# Fitting an antibody to an acidic site on a bacterial ligase domain

How does an antibody grip a surface where carboxylates lie beside exposed hydrophobic side chains? Burying a charge costs hydration, while burying a greasy patch demands a close fit. The target posing this problem is a DNA polymerase ligase N-terminal domain-containing protein from Actinoplanes, possibly just one domain of it. All structures and binding effects here are model predictions, not experimental findings.

Target sequence: MEPAFVLHDHRKPRPHFDLRLEEDGVLRSWAVPRGLPTDPARNRLAVAVPDHDLDHLTYTDADKSIADIGWWQEEDRNDKRIVFTLHGRDGSHRYALIHTDGVNWLLHRTKEQPR

Starting antibody Fv: VH: QVQLQQPGADLVRPGVSVKLSCKASGYTFTDLVMNWVKQRPGQGLEWIGMILPKFDFARLSQKFKDKATLTVDKSSSTAYMQLSSPTSEDSAVYYCARNADGDSAFDYWGQGTLVTVSA VL: DIVLTQSPASLTVSLGQRATISCRASKSLLVLGKNKVEWYQQKPGQPPKLLIYRASNLQSGIPARFSGSGSRTDFTLTINPVEADDVATYYCQQTLYYPLTFGGGTKLEIK

Here is the predicted structure of the unmutated complex.
Amino acid sequence: MEPAFVLHDHRKPRPHFDLRLEEDGVLRSWAVPRGLPTDPARNRLAVAVPDHDLDHLTYTDADKSIADIGWWQEEDRNDKRIVFTLHGRDGSHRYALIHTDGVNWLLHRTKEQPR
Amino acid sequence: QVQLQQPGADLVRPGVSVKLSCKASGYTFTDLVMNWVKQRPGQGLEWIGMILPKFDFARLSQKFKDKATLTVDKSSSTAYMQLSSPTSEDSAVYYCARNADGDSAFDYWGQGTLVTVSA
Amino acid sequence: DIVLTQSPASLTVSLGQRATISCRASKSLLVLGKNKVEWYQQKPGQPPKLLIYRASNLQSGIPARFSGSGSRTDFTLTINPVEADDVATYYCQQTLYYPLTFGGGTKLEIK
């Protein structure tokens, strides 16, 4: 069964997005204050946050809504980065999460994109 | 009152696709996952799949990948499951069941539709 | 797929006695402090009814004589005392891994 992803649009404590990837029975999560990047030349901050259980995949409330949901596919991984494709409502897009230090990562939109 | 309304029975000829319905009321249909469960006569329960209506996001058990299709009509708060190419193995009661709010337990179930595939 | 093995397959008890039903999982169902196991009661001709969620939490409207316990791979539904209304088949379910799976059921009868 293909692993799922969700992008939550979250209003608290301040407006931001949460990217959540299903892996090993949990939702591995990053806060992405500015959302997913659209320009390969401009990386965005991703802050690792605690995992959620899979109930959170479809969770919403007054301060949290689903901006996108679908499937994700790992393309490559090492100690410092995960390259992956999100298959969302409006098509498929490839990204990289690149660990920098502590809880800080960079979210990069790759130049090469799936068709 | 949360209710999931299913027709009681459907007699189906082999090979003729059938579309089962589950009409929800008493809650916001688009907010919660709807599941489908199969139970053959005298047998246990088997999860078919789920759909989140707001986004038409469905997950199917691999066993049912080519047998079942899950859809919704948001305007009528109705979930559907279509069985393709029915055989006698598809004769069963089919339940819809929703996720509890904020959880994965199935807190409300429909009464089930008995599908009988005629020989 | 996660296999849930229920035992016994059938159980006969006297009114007022304790019934204990086991559910064993092929993999730990503990995640982030939660055991993702549910218990359902099903009477003939009826849909299943939720009794216990997350291993030990009693669903609203269910009598306190039903209880759940266990962790990781070993889970128990206890009915104490058993009443006539409890004649049914009982199922455990895991909701941690896809596909979701149910145990094979335990039929409770009263002598």
């Amino acid at each position: 069964m293909e692993p799922a992803f969700v992008l939550h649009d979250h209003r608290k404590p301040r407006p931001h997005f949460d990217l959540r990837l299903e892996e090993d029975g949990v939702l591995r999560s990053w806060a992405v204050p500015r959302g997913l990047p659209t320009d390969p030349a401009r990386n965005r901050l991703a802050v690792a946050v605690p995992d959620h259980d899979l109930d959170h995949l479809t969770y919403t409330d007054a301060d949290k809504s689903i901006a996108d949901i679908g499937w994700w596919q790992e393309e490559d991984r090492n100690d410092k980065r995960i390259v992956f494709t999100l298959h969302g409502r409006d098509g498929s897009h490839r990204y990289a999460l690149i660990h920098t230090d502590g809880v800080n990562w960079l979210l990069h939109r790759t130049k090469e994109q799936p068709r | 009152q949360v209710q999931l309304q299913q027709p009681g029975a459907d007699l189906v000829r082999p090979g003729v696709s059938v579309k089962l319905s589950c009409k929800a009321s008493g809650y916001t249909f688009t907010d919660l996952v709807m599941n489908w469960v199969k139970q053959r006569p005298g047998q246990g329960l088997e999860w078919i799949g789920m759909i989140l209506p707001k986004f038409d996001f469905a997950r199917l058990s691999q066993k049912f990948k080519d047998k079942a299709t899950l859809t919704v009509d948001k305007s009528s708060s109705t979930a559907y499951m279509q069985l393709s190419s029915p055989t006698s193995e598809d004769s069963a009661v089919y339940y819809c069941a929703r996720n509890a709010d904020g959880d994965s337990a199935f807190d409300y179930w429909g009464q089930g539709t008995l599908v009988t595939v005629s020989a | 797929d996660i296999v849930l093995t229920q035992s016994p397959a059938s159980l006969t008890v006297s009114l007022g006695q304790r019934a204990t039903i086991s559910c064993r999982a092929s993999k730990s169902l503990l995640v982030l402090g939660k055991n993702k196991v549910e218990w359902y009661q099903q009477k003939p001709g009826q849909p299943p009814k939720l009794l216990i969620y997350r291993a030990s939490n009693l669903q609203s409207g269910i009598p306190a004589r039903f209880s759940g316990s266990g962790s990781r791979t070993d889970f128990t539904l206890t009915i104490n005392p058993v009443e006539a209304d409890d004649v049914a088949t009982y199922y455990c379910q895991q909701t941690l891994y896809y596909p979701l799976t149910f145990g094979g059921g335990t039929k409770l009868e009263i002598k």

Numbering is sequential along each chain, not by an antibody scheme. Binder residues are marked HC (heavy chain) or LC (light chain), and unmarked residues are the target's. Each design is compared with the reference, the best so far.

## The heavy-chain loops

What would you anticipate from HC p.Asp31His/p.Arg59Phe/p.Ser104Asn? HC Asp31 has no steady contact. HC Arg59 touches Met1 and Trp71, hydrogen-bonds to the Glu2 backbone and forms a salt bridge with Glu22, while HC Ser104 hydrogen-bonds to Asp55.

A large decline in predicted binding, with no reliable placement of the antibody. Phenylalanine cannot replace arginine's polar bonds, though any of the substitutions could contribute.

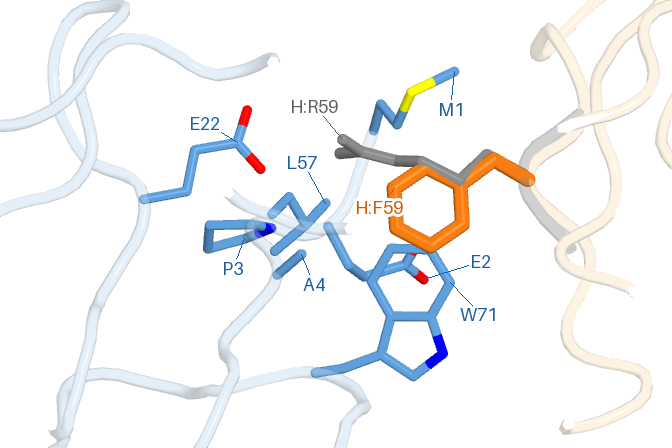
HC p.Arg59Phe, laid onto the reference's pose near Met1, Glu2 and Glu22, with the old side chain gray, the new one orange and target residues blue. These views use one predicted model apiece and draw its polar contacts as dashes; the discussion ignores those that don't recur across predictions.

Does HC p.Asp31Glu/p.Phe57Asp/p.Gly102Pro damage binding? HC Asp31 is free, HC Phe57 lies against Leu57, Ile69, Gly70 and Trp71, and HC Gly102 grazes Asp55 and Tyr59.

It does; predicted binding suffers badly, and the complex is uncertain. A carboxylate on a hydrophobic patch is one plausible cause, and proline's backbone constraint is another.

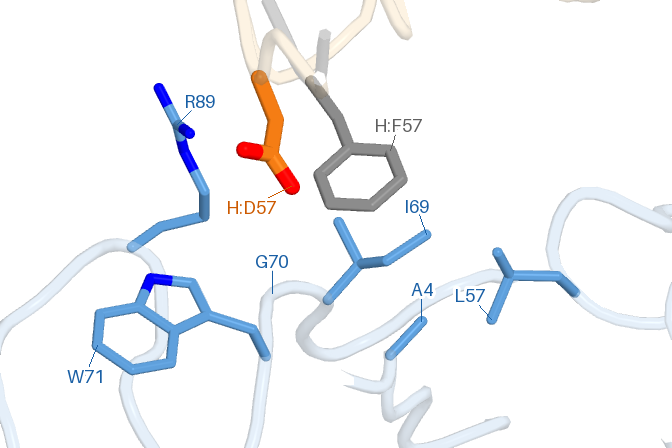
HC p.Phe57Asp beside Leu57, Ile69, Gly70 and Trp71.

Would HC p.Gly102Ile alone, replacing that glycine at the edge of Asp55 and Tyr59, make the antibody bind any differently?

No, essentially no differently in the model. The isoleucine settles against Tyr59, so there seems to be room here, but filling it is not enough. The reference stays.

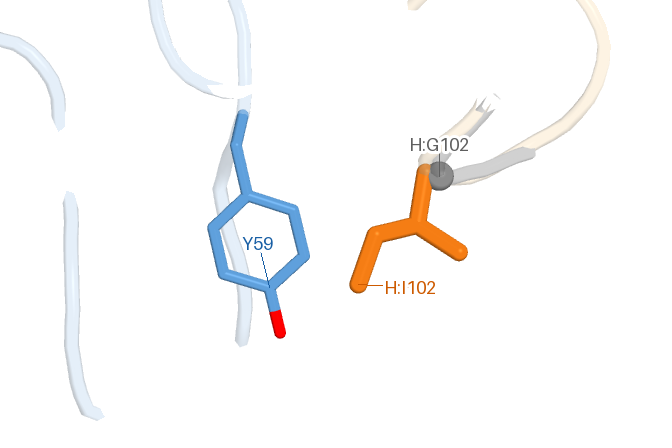
HC p.Gly102Ile next to Tyr59.

## The target's N-terminus and hydrophobic patch

Would adopting HC p.Gly102His with LC p.Tyr98Met/p.Pro99Thr improve our hit? HC Gly102 skims Asp55 and Tyr59, LC Tyr98 rests on Met1 and Leu54, and LC Pro99 brushes Met1.

Yes, a predicted improvement, and this becomes the reference. HC His102 meets Tyr59, LC Met98 keeps only Met1, and LC Thr99 remains marginal. LC Tyr97 gains Asp24, while HC Arg59 loses Trp71. Histidine's ring or methionine's flexibility may help, but neither is tested alone.

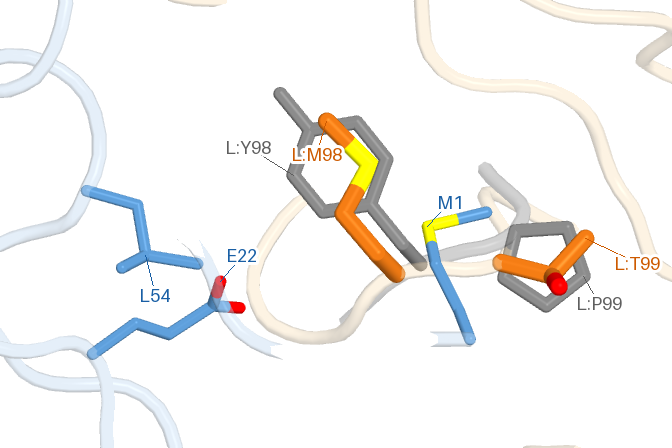
LC p.Tyr98Met/p.Pro99Thr with Met1, Glu22 and Leu54.

Is binding better after HC p.Phe55Tyr/p.Arg59Tyr with LC p.Tyr97Trp? HC Phe55 covers Ile66, Ile69 and Arg89, its backbone hydrogen-bonding to the last. HC Arg59 holds Met1, Glu2 and Glu22, and LC Tyr97 lies along Asp24 and Gly25.

No, it is predicted to be far worse, and no trustworthy arrangement emerges. Losing the Glu22 salt bridge may be responsible, although the larger aromatics could also crowd the site.

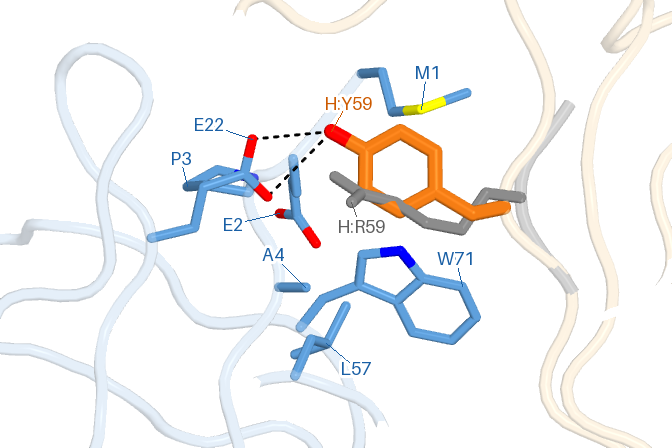
HC p.Arg59Tyr near Met1, Glu2 and Glu22.

What would you expect from HC p.Phe57His, where the phenyl ring currently touches Ile69 and Gly70?

A steep predicted decline. Histidine touches the same residues, so the contacts alone do not explain it. Its smaller, more polar ring probably suits this nonpolar surface less well.

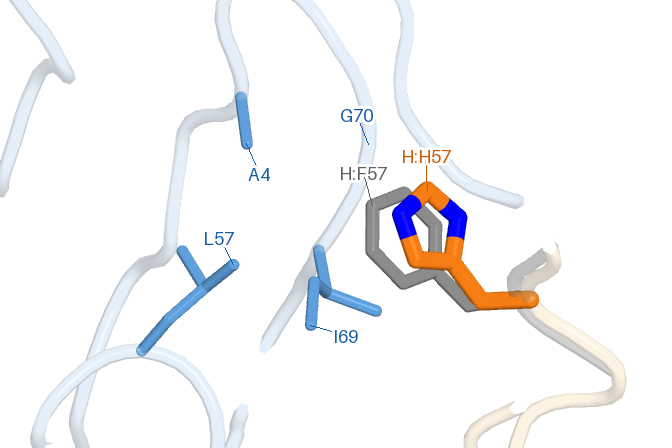
HC p.Phe57His against Ile69 and Gly70.

Does HC p.Arg59Tyr with LC p.Lys34Arg/p.Tyr97Trp harm binding? HC Arg59 engages Met1, Glu2 and Glu22, LC Lys34 pairs with Asp53, and LC Tyr97 contacts Asp24 and Gly25.

It does, severely, by prediction, and the binding mode is unresolved. LC position 34 keeps its charge, so suspicion falls on the substitutions shared with the earlier design, HC Tyr59 and LC Trp97.

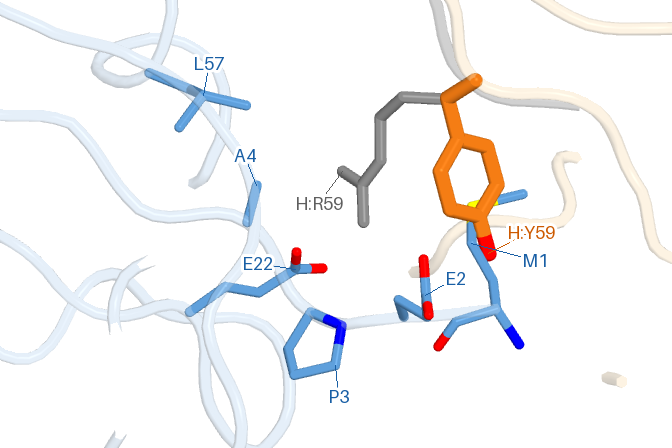
HC p.Arg59Tyr, laid onto the reference's pose near Met1, Glu2 and Glu22.

## The stretch from Glu22 to Val26

Would LC p.Leu96Arg, replacing a leucine that rests on Gly25, change how the antibody binds?

Yes, it is predicted to bind more strongly, and this is the new reference. The arginine keeps Gly25 and hydrogen-bonds to the Asp24 backbone. LC Lys27 gains a salt bridge with Asp24, LC Lys36 gains one with Asp53, and LC Val31 replaces LC Leu32 against Asp53. The HC Phe55 backbone bond to Arg89 is lost. A positive hydrogen-bond donor likely suits this acidic loop better than leucine.

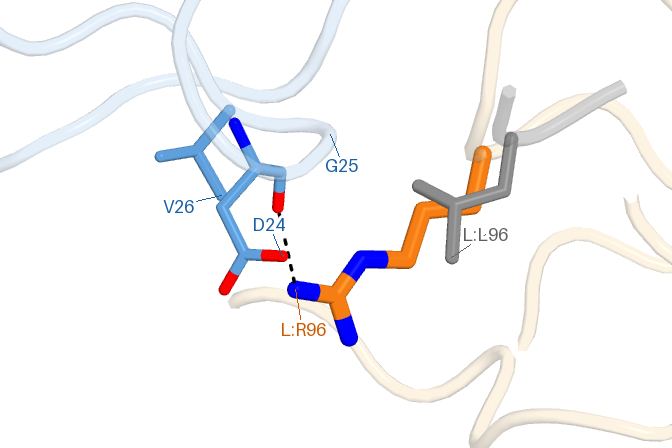
LC p.Leu96Arg beside Asp24, Gly25 and Val26.

Would switching to HC p.Arg59Gln/p.His102Met with LC p.Val31Ile advance our hit? HC Arg59 still holds Met1, Glu2 and Glu22. HC His102 touches Tyr59 and now hydrogen-bonds to the Thr60 backbone, and LC Val31 contacts Val26 and Asp53.

No, a major predicted setback, without a dependable model of the complex. Glutamine lacks arginine's charge and reach, and methionine cannot keep histidine's hydrogen bond. Either could matter, as could the bulkier isoleucine.

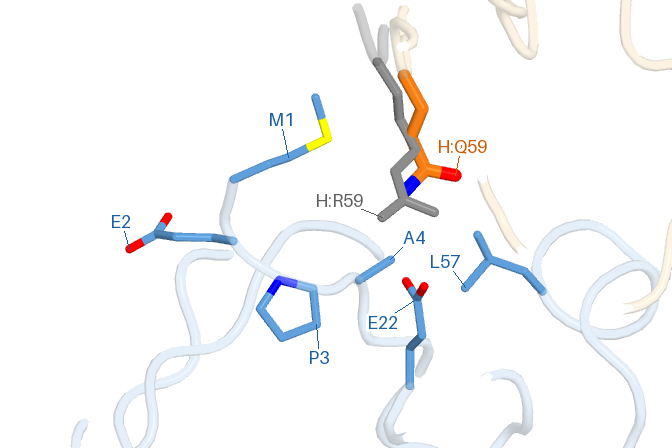
HC p.Arg59Gln near Met1, Glu2 and Glu22.

Is binding better after HC p.Arg59Glu alone, which replaces the partner of Met1, Glu2 and Glu22?

No, it is computed to be far worse, and the antibody finds no convincing position. This isolates HC position 59: a salt bridge with Glu22 presumably gives way to repulsion.

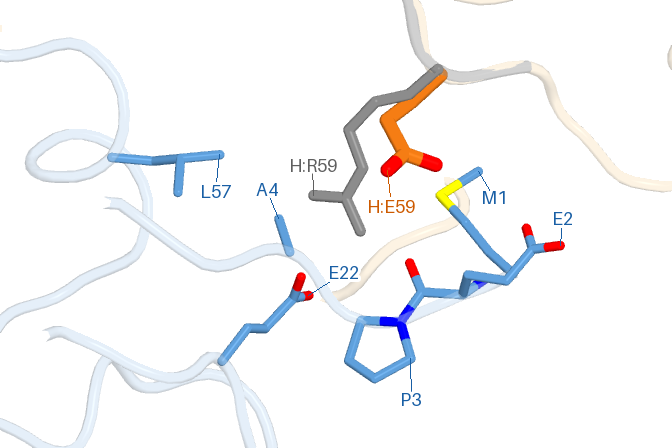
HC p.Arg59Glu, laid onto the reference's pose near Met1, Glu2 and Glu22.

## The central helix and its flanks

What would you anticipate from HC p.Ser104Tyr, given that the serine now only skims Asp55?

Essentially no predicted change, so the reference stays. Tyrosine leans on Leu54, and its backbone hydrogen-bonds to Asp55. That bond needs no particular side chain, and the ring appears to be tolerated without adding much.

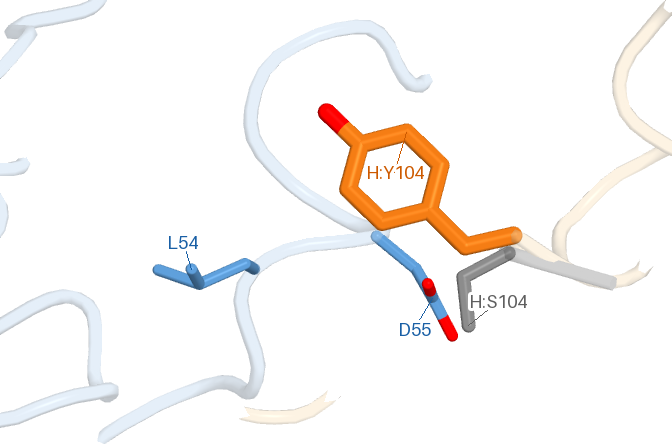
HC p.Ser104Tyr with Leu54 and Asp55.

Does HC p.Phe55Val with LC p.Leu32Asn/p.Thr99Pro damage binding? HC Phe55 covers Ile66, Ile69 and Arg89, LC Leu32 touches Asp51 and His52, and LC Thr99 grazes Met1.

It doesn't; predicted binding improves, making this the reference. HC Val55 keeps the same partners, LC Asn32 hydrogen-bonds to the Asp51 backbone, and the restored LC Pro99 sits against Met1. HC Lys54 gains a hydrogen bond to Thr60, LC Lys36 lies closer against Asp53, and LC Arg96 forms a salt bridge with Asp24. Better polar matching may explain the gain, but no single substitution can be credited.

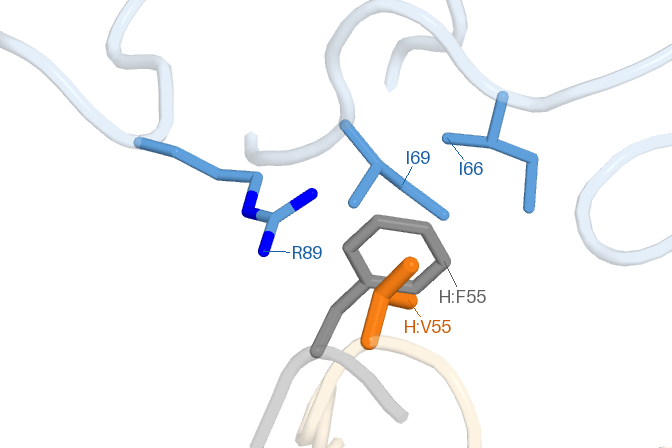
HC p.Phe55Val against Ile66, Ile69 and Arg89.

Would HC p.Phe57Ile/p.Arg59Tyr with LC p.Arg96Ser bind any differently? HC Phe57 touches Ile69 and Gly70, HC Arg59 holds Met1, Glu2 and Glu22, and LC Arg96 grips Asp24 and Gly25.

Yes, far more weakly in the model, and in another orientation. HC Ile57 meets Leu57, HC Tyr59 meets Ile66, and LC Ser96 brushes Ile66, Ala67 and Arg89. Removing both arginines probably releases the antibody from its acidic anchor points.

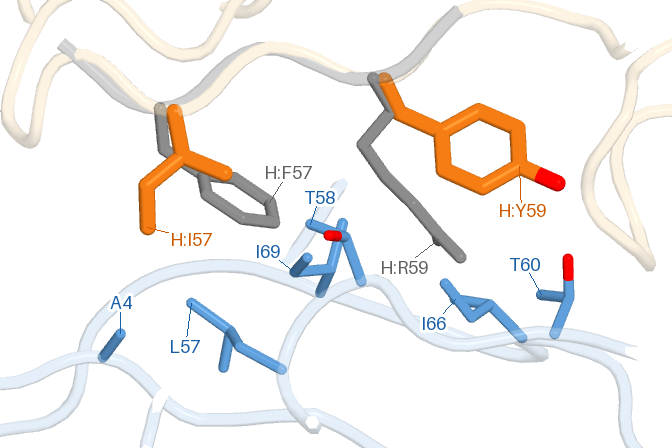
HC p.Arg59Tyr/p.Phe57Ile near Leu57, Ile66 and Ile69, with the reference laid onto the new pose.

Would adopting HC p.Phe57Val/p.Ser104Glu with LC p.Tyr97Phe improve our hit? HC Phe57 rests on Ile69 and Gly70, the HC Ser104 backbone bonds to Asp55, and LC Tyr97 lines Asp24 and Gly25.

No, a large predicted setback, leaving the docking in doubt. Valine may underfill the patch, glutamate may repel Asp55, or the lost hydroxyl may matter; this design cannot separate them.

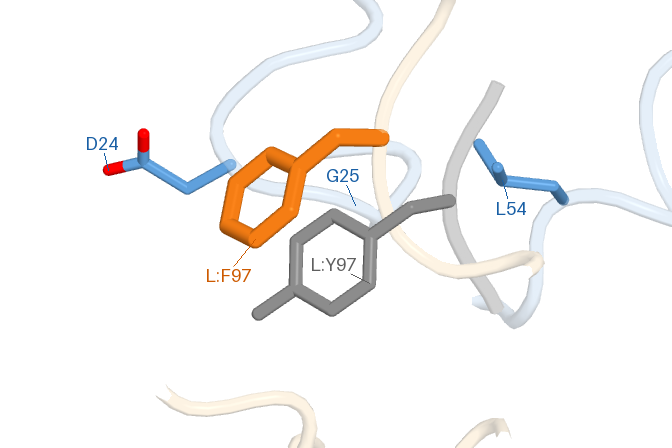
LC p.Tyr97Phe with Asp24, Gly25 and Leu54.

## The whole interface

The best design carries HC p.Phe55Val/p.Gly102His and LC p.Leu32Asn/p.Leu96Arg/p.Tyr98Met. It is predicted to bind far better than the starting antibody, with a confidently modelled interface.

Its sequence: VH: QVQLQQPGADLVRPGVSVKLSCKASGYTFTDLVMNWVKQRPGQGLEWIGMILPKVDFARLSQKFKDKATLTVDKSSSTAYMQLSSPTSEDSAVYYCARNADHDSAFDYWGQGTLVTVSA VL: DIVLTQSPASLTVSLGQRATISCRASKSLLVNGKNKVEWYQQKPGQPPKLLIYRASNLQSGIPARFSGSGSRTDFTLTINPVEADDVATYYCQQTRYMPLTFGGGTKLEIK

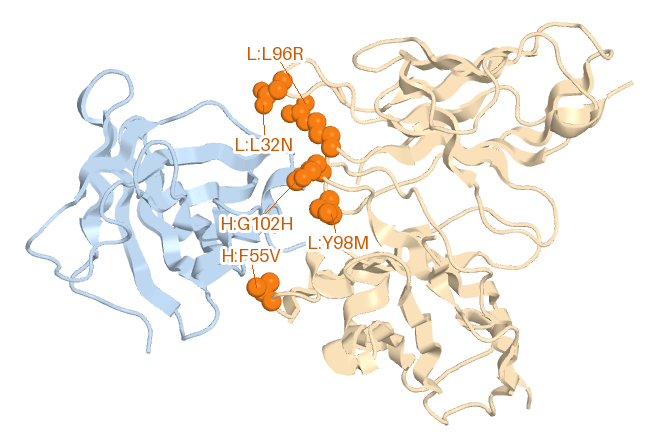
The final complex, with the target pale blue, the binder pale orange and side chains that differ from the start as orange spheres.

The predictions favor positive side chains facing the target's carboxylates: HC Arg59 at Glu22, LC Arg96 and LC Lys27 at Asp24, LC Lys34 at Asp53, and LC Lys36 at Asp53 and Asp55. The arginines have the most direct support.

They also favor nonpolar cover, especially HC Phe57 over Ile69 and Gly70. HC Val55 suffices beside Ile66, and LC Met98 and LC Pro99 flank Met1. HC His102 at Tyr59 and LC Asn32 at the Asp51 backbone belong to improved designs, though their separate contributions are unknown. Extra bulk alone at HC positions 102 or 104 brings no predicted gain.

Avoid charge reversal at HC position 59 and a polar ring at HC position 57. More broadly, every design replacing either residue fares far worse in the model, as does every design replacing LC Tyr97, though that position is never tested alone.